The chemical problem at this site is that greasy and charged groups sit side by side. Exposed strands offer valines and a tyrosine ring, the neighbouring loops carry glutamates, and a binder has to cover the former without leaving the latter buried and unpaired. The target is a hypothetical protein from Burkholderiaceae, possibly just one domain of it, and the binder is a nanobody.

Target: MVSTVEREIPVKAYVVNQGGQLVATLENGVEIREDDPRVLADRLFEAGVRKEEVAMPDWRAGDVSPHAGVKIKLYARLAQLREL

Starting nanobody: QVQLQESGGGLVQAGGSLTLSCAVSGLTISEALMGWFRQAPGKEREFVAAINEAFRRIYYTDSVKGRFTISRDNAKNTVFLQMNSLKPEDTAVYYCAADRKIGLLGVDLPERYDYWGQGTQVTVSS

A model of the two together, with the target as the first chain:
């Protein structure tokens, strides 16, 4: 039997930059690969993932970290989708 | 090129404490699933604890919950297992393990993990 930390909003998708492409990993290990952060946001939303449940490495991870403009576009699209 | 090196094992009296360390090279621990397993003589390797920093999850087997704490220092690329209130039943070789894939399925299964350390002996005397 294993247990998890209950007090934090759980991360359901982790998004990295890999070879110039965005790669989101879901809890079940499925990977979603997209060049366009807004397309990735649409696919994450369809999978039930909300803005606050997405994490990405910070700038200290170097090339693995998506560029700041890409992060902004991804989160902005997820916020927009929540309102629809 | 991935190497995991455990340290900190030893002999301790029941009720005592030890801290195990796992120094990692060749992969970044904040981007990986990191786990601790243990194996007592004549037994199968059993899950102890895991940390998945990307998904902000920490896991413990029931028998160590409340006594053991998994943690990490990303700057040193090192994972720790703080073991308190040790019991003779905790006597085992403790292994650090890693998997580059960060999904949440099967974190307690040895076959999930691709990389393993050599192990460090913990002996708890009564």
């Amino acid at each position: 039997m294993v247990s998890t930390v209950e007090r934090e909003i759980p991360v359901k998708a982790y998004v990295v930059n890999q070879g110039g492409q965005l790669v989101a990993t879901l809890e079940n290990g499925v990977e979603i690969r997209e060049d366009d952060p807004r397309v990735l946001a649409d696919r994450l939303f369809e999978a039930g993932v909300r803005k606050e449940e997405v994490a990405m490495p910070d700038w200290r991870a170097g090339d693995v970290s998506p560029h700041a403009g890409v992060k902004i576009k991804l989160y902005a699209r997820l916020a927009q989708l929540r309102e629809l | 090129q991935v190497q995991l090196q455990e340290s900190g094992g030893g002999l301790v009296q029941a009720g005592g404490s030890l801290t195990l360390s796992c120094a990692v090279s060749g992969l970044t621990i904040s981007e990986a699933l990191m786990g601790w397993f243990r194996q007592a003589p004549g037994k199968e390797r059993e899950f102890v604890a895991a940390i998945n920093e990307a998904f902000r999850r920490i896991y413990y087997t029931d028998s160590v919950k409340g006594r053991f704490t998994i943690s990490r220092d990303n700057a040193k690329n090192t994972v720790f297992l703080q073991m308190n209130s040790l019991k003779p039943e905790d006597t085992a070789v403790y292994y650090c393990a890693a998997d580059r894939k960060i999904g949440l399925l099967g974190v307690d299964l040895p076959e999930r993990y691709d990389y393993w350390g050599q192990g460090t002996q913990v002996t708890v005397s009564s």

The structures and outcomes here all come from a predictive model, and none has been measured at the bench. Numbering runs sequentially along each chain, with no antibody scheme.

In the starting model, the nanobody's CDR2 lies against the target around Val11 and Tyr14, CDR1 also touches Tyr14, and CDR3 reaches the loop holding Glu27. Framework residues meet the target's N-terminus. Each round makes substitutions in the baseline, meaning the best nanobody so far, and they carry forward only if they improve on it.

## Round 1: position 104

The substitution is leucine 104 to tyrosine, in CDR3. According to the prediction, this variant binds far worse than the baseline. Leu104 rests against the target's Glu27 and shares a backbone hydrogen bond with it, whereas the tyrosine variant cannot be placed reliably at all. Tyrosine has the same backbone groups, so the likely trouble is a large, rigid ring where a compact aliphatic side chain fits.

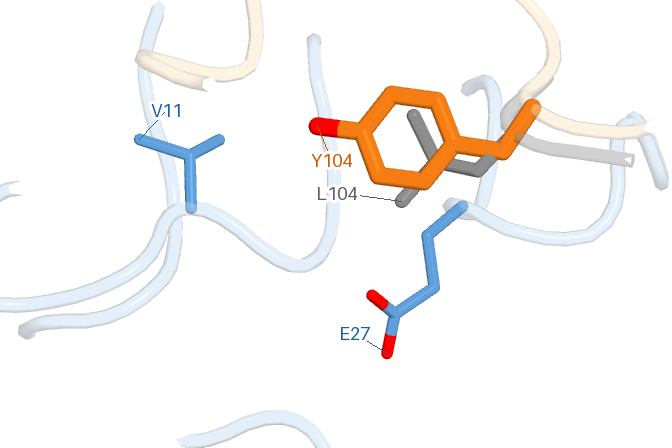
Leucine 104 to tyrosine near target Val11 and Glu27, with the old side chain gray, the new one orange and target residues blue. Only one of the repeated predictions is pictured each time, with dashes for its possible hydrogen bonds; some don't hold up in repeat predictions, and the text doesn't count them.

## Round 2: positions 31, 55 and 108

Glutamate 31 to aspartate, phenylalanine 55 to tryptophan and aspartate 108 to glutamate go in together. Predicted recognition of the target is poorer than in the baseline.

In CDR1, Glu31 hydrogen bonds to and leans on the target's Tyr14. The shorter Asp31 gives that up and sits near the target's Asp58, a like charge. In CDR2, Trp55 keeps phenylalanine's target partners (Val11, Lys12, Tyr14, Thr25, Leu26 and Glu27) and adds Ala13, while Glu108 in CDR3 still touches target Val2.

Elsewhere, the binder's Arg56 gains a hydrogen bond to the backbone of target Glu52, but CDR3 loses its contacts with target Thr25 and Asn28 and its backbone bond to Glu27. Repulsion and a loosened CDR3 could both contribute.

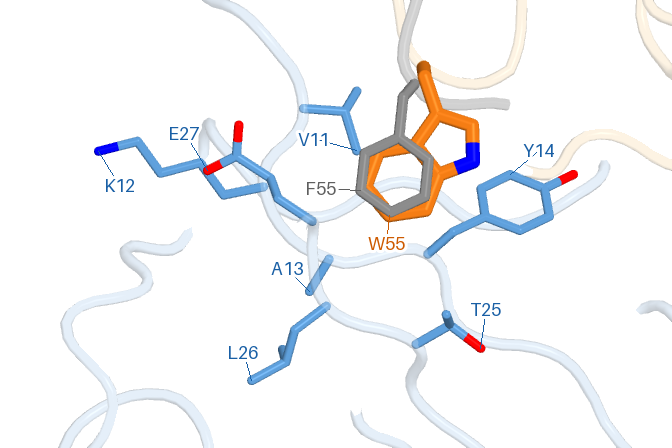
Phenylalanine 55 to tryptophan among target Val11 to Tyr14 and Thr25 to Glu27.

## Round 3: positions 31, 102 and 105

This variant combines glutamate 31 to leucine, isoleucine 102 to proline and leucine 105 to arginine. It is a drop, predicted to bind worse. In the baseline's CDR3, Ile102 covers target Tyr14 and Thr25, and Leu105 touches target Asn28. The variant has no trustworthy pose. Proline could distort the loop and arginine adds a charge, but no single substitution can be blamed.

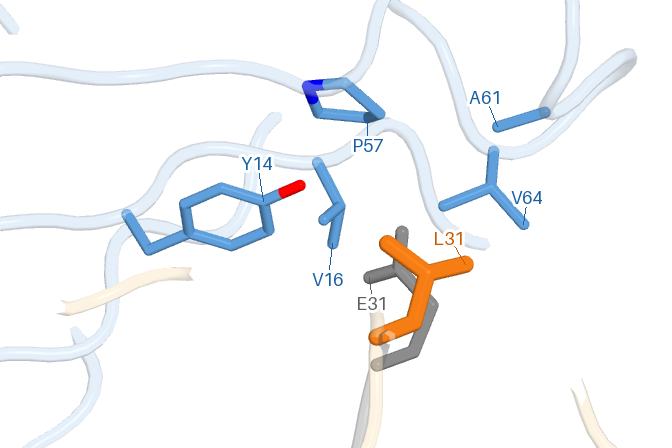
Glutamate 31 to leucine, with target Tyr14, Pro57 and Val64.

## Round 4: positions 55, 59 and 104

With phenylalanine 55 to arginine, tyrosine 59 to leucine and leucine 104 to lysine, the binder is expected to grip far worse. The model no longer settles on a binding arrangement. Phe55 and Leu104 both supply nonpolar contact, and charged replacements would be costly to strip of water. Tyr59, which lies on target Val2 and Thr4, changes too, so that explanation is tentative.

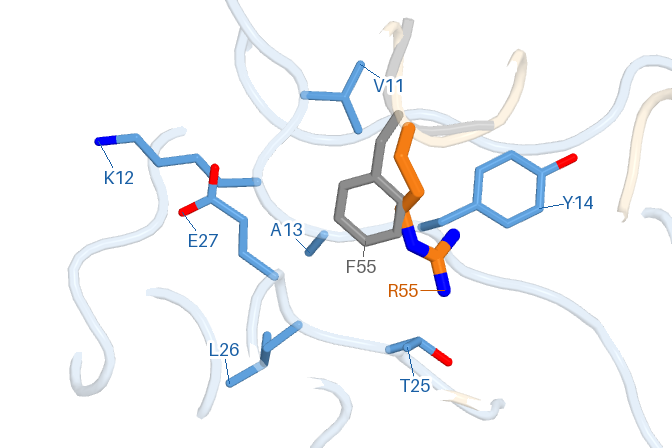
Phenylalanine 55 to arginine, overlaid on the earlier pose beside target Val11, Tyr14 and Leu26.

## Round 5: positions 57, 102 and 105

Next come arginine 57 to lysine, isoleucine 102 to valine and leucine 105 to isoleucine. Going by the model, this variant probably binds less strongly, and its placement is uncertain. Arg57 in CDR2 forms a salt bridge with target Glu27 and a hydrogen bond to the backbone of target Val11. Lysine keeps the charge but lacks the broad guanidinium group that can serve both partners. Altered CDR3 packing may also matter.

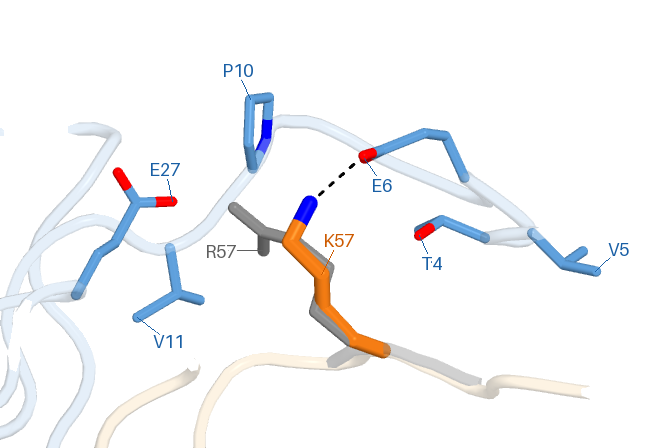
Arginine 57 to lysine near target Glu6, Val11 and Glu27.

## Round 6: positions 30, 59 and 104

The substitutions are serine 30 to leucine, tyrosine 59 to asparagine and leucine 104 to lysine. The prediction has this variant binding far worse than the baseline, with no dependable pose. Ser30 in CDR1 only grazes target Tyr14, so it has little contact to lose. Lys104 is shared with round 4, which makes it a suspect, although it is never tested alone.

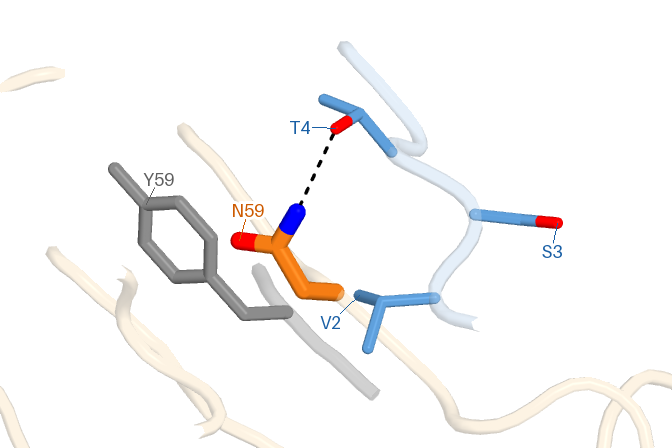
Tyrosine 59 to asparagine beside target Val2, Ser3 and Thr4.

## Round 7: position 57

In the arginine 57 to phenylalanine variant, modelled recognition is far poorer than in the baseline. No convincing complex emerges, and this time one substitution is responsible. A phenyl ring can neither pair with the target's Glu27 nor donate a hydrogen bond to its Val11 backbone, suggesting that this spot needs polar chemistry.

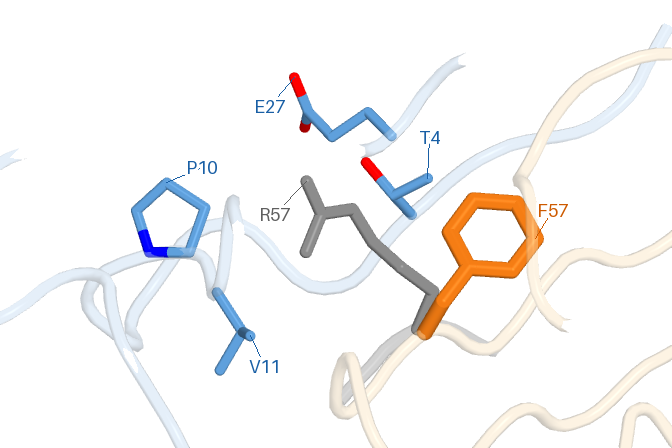
Arginine 57 to phenylalanine, superimposed on the earlier pose near target Pro10, Val11 and Glu27.

## Round 8: position 59

The tyrosine 59 to histidine variant brings no predicted gain and no loss, so tyrosine stays. Its packing on target Val2 and Thr4 gives way to a histidine with no consistent target contact. That packing therefore seems dispensable, a reminder that a visible contact need not contribute much.

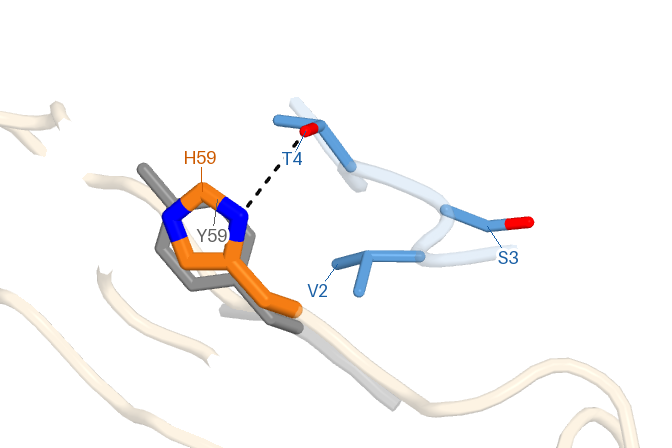
Tyrosine 59 to histidine next to target Val2, Ser3 and Thr4.

## Round 9: positions 30, 58 and 104

With serine 30 to alanine, isoleucine 58 to valine and leucine 104 to phenylalanine, the computed grip is far worse. The binder's position becomes unclear. Ser30 is marginal to the interface, and Ile58 in CDR2 merely brushes the target strand from Ser3 to Val5. The ring at 104 echoes round 1 and is the likeliest cause, though not an isolated one.

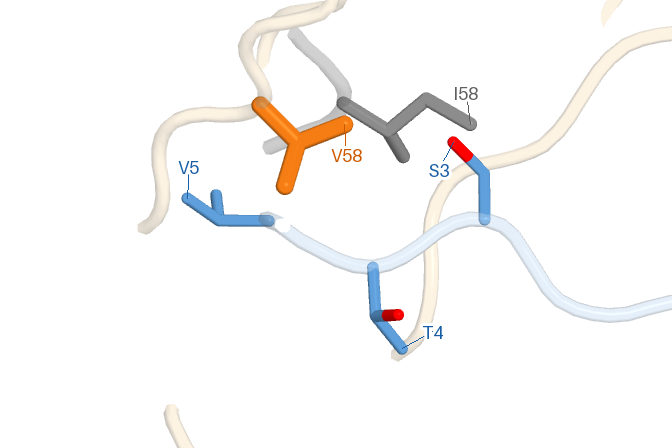
Isoleucine 58 to valine along target Ser3, Thr4 and Val5.

## Round 10: position 57

The arginine 57 to histidine variant probably binds far less strongly, according to the model, which finds no reliable pose. Histidine can donate hydrogen bonds, but it is shorter and mostly neutral at physiological pH. Bridging the target's Glu27 and Val11 apparently takes reach and charge as well as polarity.

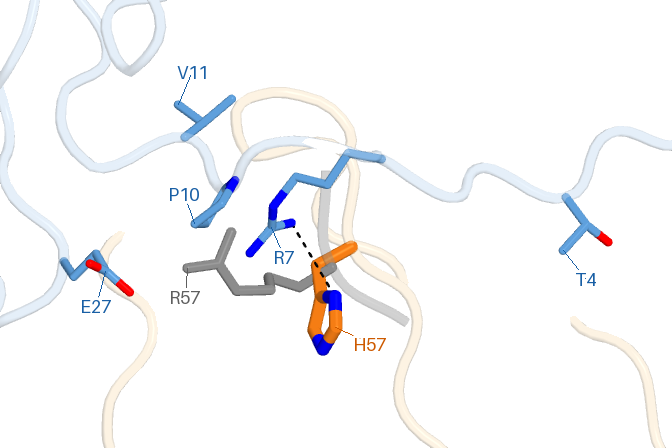
Arginine 57 to histidine near target Arg7, Val11 and Glu27.

## Round 11: positions 56, 58 and 105

This round combines arginine 56 to aspartate, isoleucine 58 to glycine and leucine 105 to isoleucine. The variant is predicted to bind far worse than the baseline and cannot be positioned with confidence. Arg56 in CDR2 lies against target Val11, and aspartate would shorten that side chain while bringing negative charge toward a glutamate-rich loop. Glycine may also loosen the binder's strand, so the cause remains open.

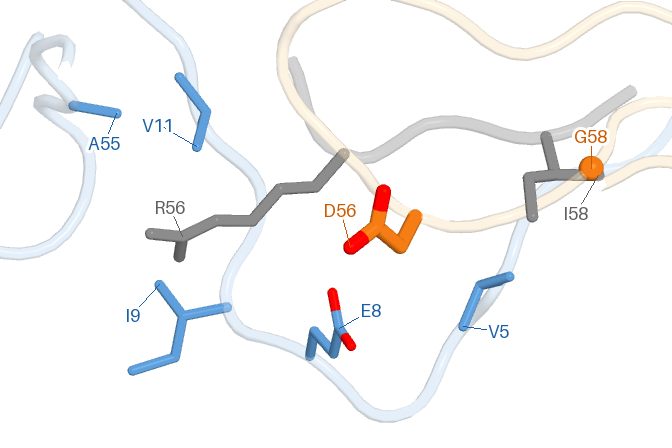
Arginine 56 to aspartate and isoleucine 58 to glycine, laid over the earlier pose near target Val5, Glu8 and Val11.

## Round 12: position 55

In the phenylalanine 55 to tyrosine variant, predicted recognition is far poorer. Adding just a hydroxyl leaves the model without a credible complex. Phe55 nestles between the target's Val11 to Tyr14 and Thr25 to Glu27 segments. Since the larger tryptophan stays seated there in round 2, bulk alone is an unlikely explanation. More plausibly, the hydroxyl at the ring's tip meets a wall or finds no partner.

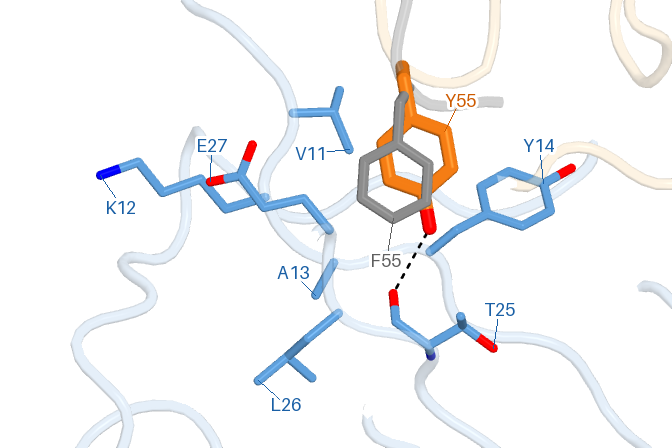
Phenylalanine 55 to tyrosine amid target Val11 to Tyr14 and Thr25 to Glu27.

## Round 13: positions 31, 54 and 104

The variant with glutamate 31 to glycine, alanine 54 to serine and leucine 104 to phenylalanine is a drop, with far worse computed binding. Its pose is unresolved. Glu31 and CDR2's Ala54 both touch target Tyr14, and the substitutions remove one side chain and make the other polar. Position 104 again carries a ring, which might be enough by itself.

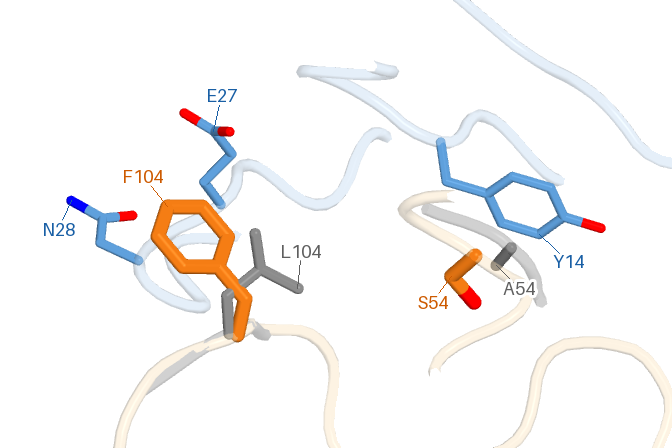
Leucine 104 to phenylalanine and alanine 54 to serine, overlaid on the earlier pose with target Tyr14, Glu27 and Asn28.

## Round 14: positions 55, 57 and 108

With phenylalanine 55 to tryptophan, arginine 57 to lysine and aspartate 108 to glutamine, the binder is modelled to grip far worse. No firm arrangement appears. Trp55 allows a pose in round 2, while Lys57 lacks one both here and in round 5. That points toward the loss of arginine's bonds to target Val11 and Glu27, although neutralizing position 108 beside target Val2 may contribute.

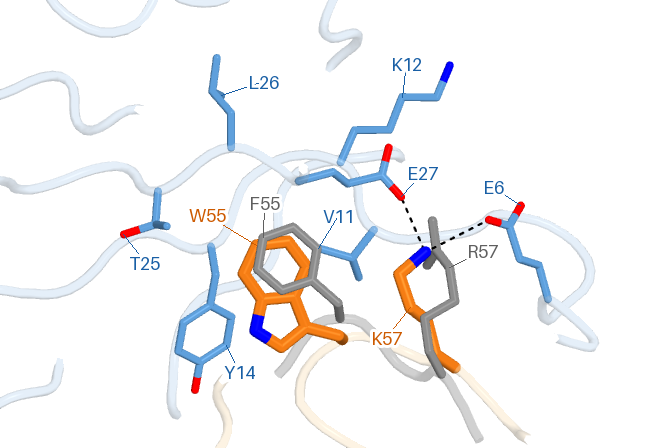
Phenylalanine 55 to tryptophan and arginine 57 to lysine around target Val11, Tyr14 and Glu27.

## Round 15: position 54

The alanine 54 to proline variant probably binds more strongly, in the model's view, and becomes the baseline. Both residues rest on target Tyr14, so no new partner explains the gain. Proline rings often stack well on aromatics, and proline's restricted backbone may also hold CDR2 in shape right beside Phe55.

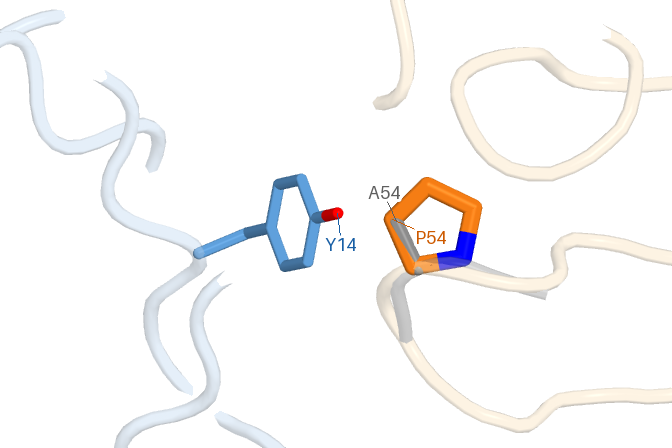
Alanine 54 to proline against target Tyr14.

## Round 16: position 54

The substitution is proline 54 to leucine. According to the prediction, it binds far worse than the new baseline. Proline's contact with target Tyr14 gives way to an uncertain pose. Since alanine and proline both fit, the space probably suits only a compact side chain, and extra hydrophobic bulk does not help.

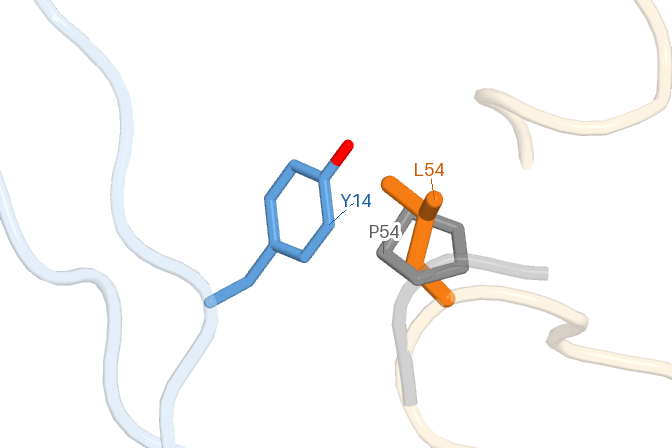
Proline 54 to leucine beside target Tyr14.

## Round 17: position 31

In the glutamate 31 to leucine variant, predicted recognition improves over the baseline, and Leu31 carries forward with Pro54. Leucine gives up the hydrogen bond to target Tyr14 but still packs on it, and now reaches target Pro57 and Val64. Covering this nonpolar patch seems worth more than the bond, and removing an acid near target Asp58 may help. The same substitution appears in round 3, where its companions or the absence of Pro54 may have hidden the benefit.

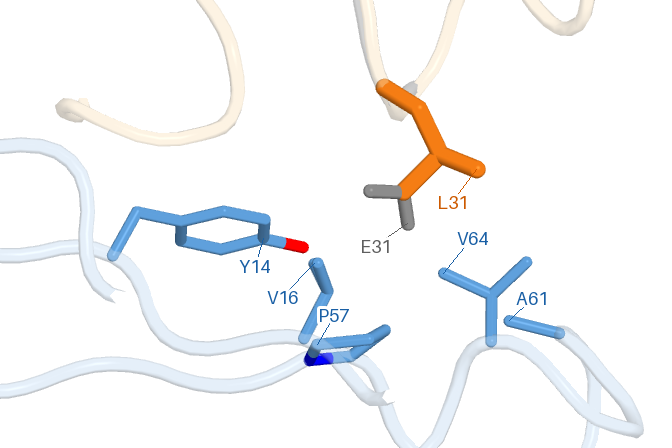
Glutamate 31 to leucine among target Tyr14, Pro57 and Val64.

## Round 18: positions 57, 102 and 104

Arginine 57 to asparagine, isoleucine 102 to serine and leucine 104 to histidine are made together. This is a drop, predicted to bind far worse and lacking a reliable pose. In the current baseline, Arg57 pairs with target Glu6 as well as Glu27, touches Pro10 and bonds to the Val11 backbone. Short, neutral asparagine is unlikely to replace that network. The other substitutions shrink the cover over target Tyr14 and Thr25 and put another ring at 104.

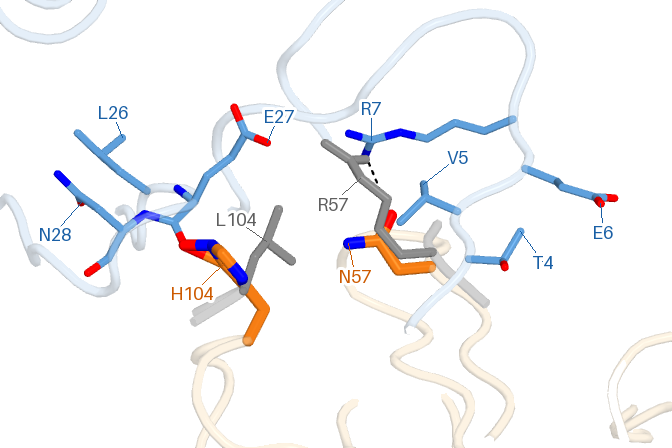
Arginine 57 to asparagine and leucine 104 to histidine near target Glu6, Glu27 and Asn28.

## Round 19: positions 105, 107 and 109

With leucine 105 to tyrosine, valine 107 to threonine and leucine 109 to arginine, all in CDR3, the binder is predicted to grip better, and the set is kept. Tyr105 touches target Asn28 just as leucine does, and positions 107 and 109 make no lasting target contact before or after. The contacts do not explain the gain, and no one substitution can take the credit.

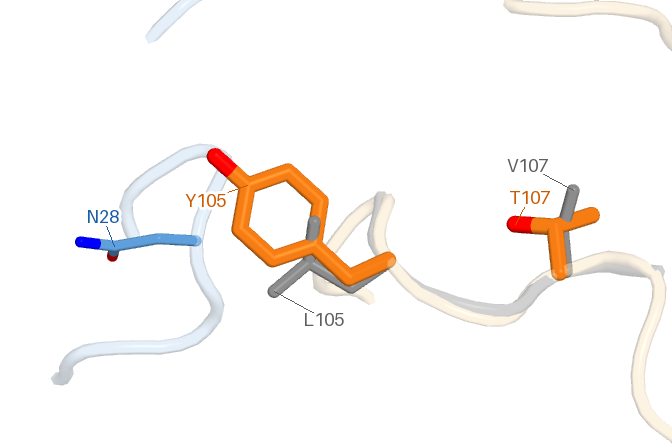
Leucine 105 to tyrosine and valine 107 to threonine, with target Asn28.

## What this target wants

The best design comes from round 19 and carries Leu31, Pro54, Tyr105, Thr107 and Arg109. It is predicted to bind far better than the starting nanobody, with a confidently modelled interface.

Final nanobody: QVQLQESGGGLVQAGGSLTLSCAVSGLTISLALMGWFRQAPGKEREFVAAINEPFRRIYYTDSVKGRFTISRDNAKNTVFLQMNSLKPEDTAVYYCAADRKIGLYGTDRPERYDYWGQGTQVTVSS

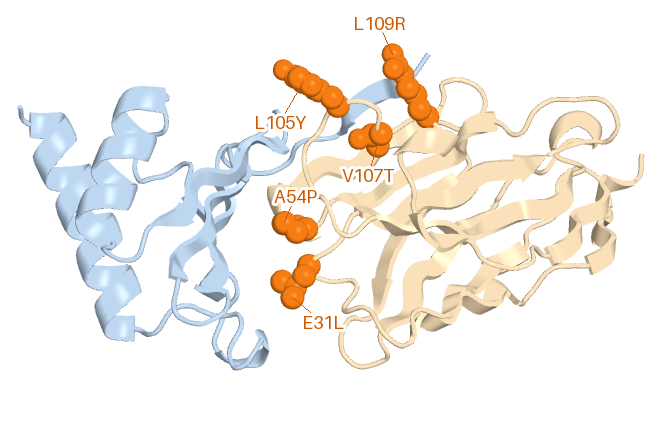
The final complex, with the target pale blue, the binder pale orange and side chains changed from the start as orange spheres.

The predictions favor nonpolar cover around the target's Tyr14: leucine at binder position 31, extending to target Pro57 and Val64, a compact proline at 54, and phenylalanine at 55. Ile102 completes that cover, though it is never tested alone.

For the acidic loops, they favor arginine at binder position 57, paired with target Glu6 and Glu27, and leucine at 104, holding its backbone bond to Glu27. In the final model, binder Arg56 also pairs with target Glu8, and binder Ile58 and Tyr60 make backbone hydrogen bonds to target Val5 and Ser3. Position 59 tolerates histidine, and Tyr105, Thr107 and Arg109 are supported only as a set.

The clearest things to avoid, by these predictions, are leucine at 54, tyrosine at 55, phenylalanine or histidine at 57, and tyrosine at 104. The combined variants add weaker warnings against lysine or asparagine at 57, other rings or a positive charge at 104, and aspartate at 31.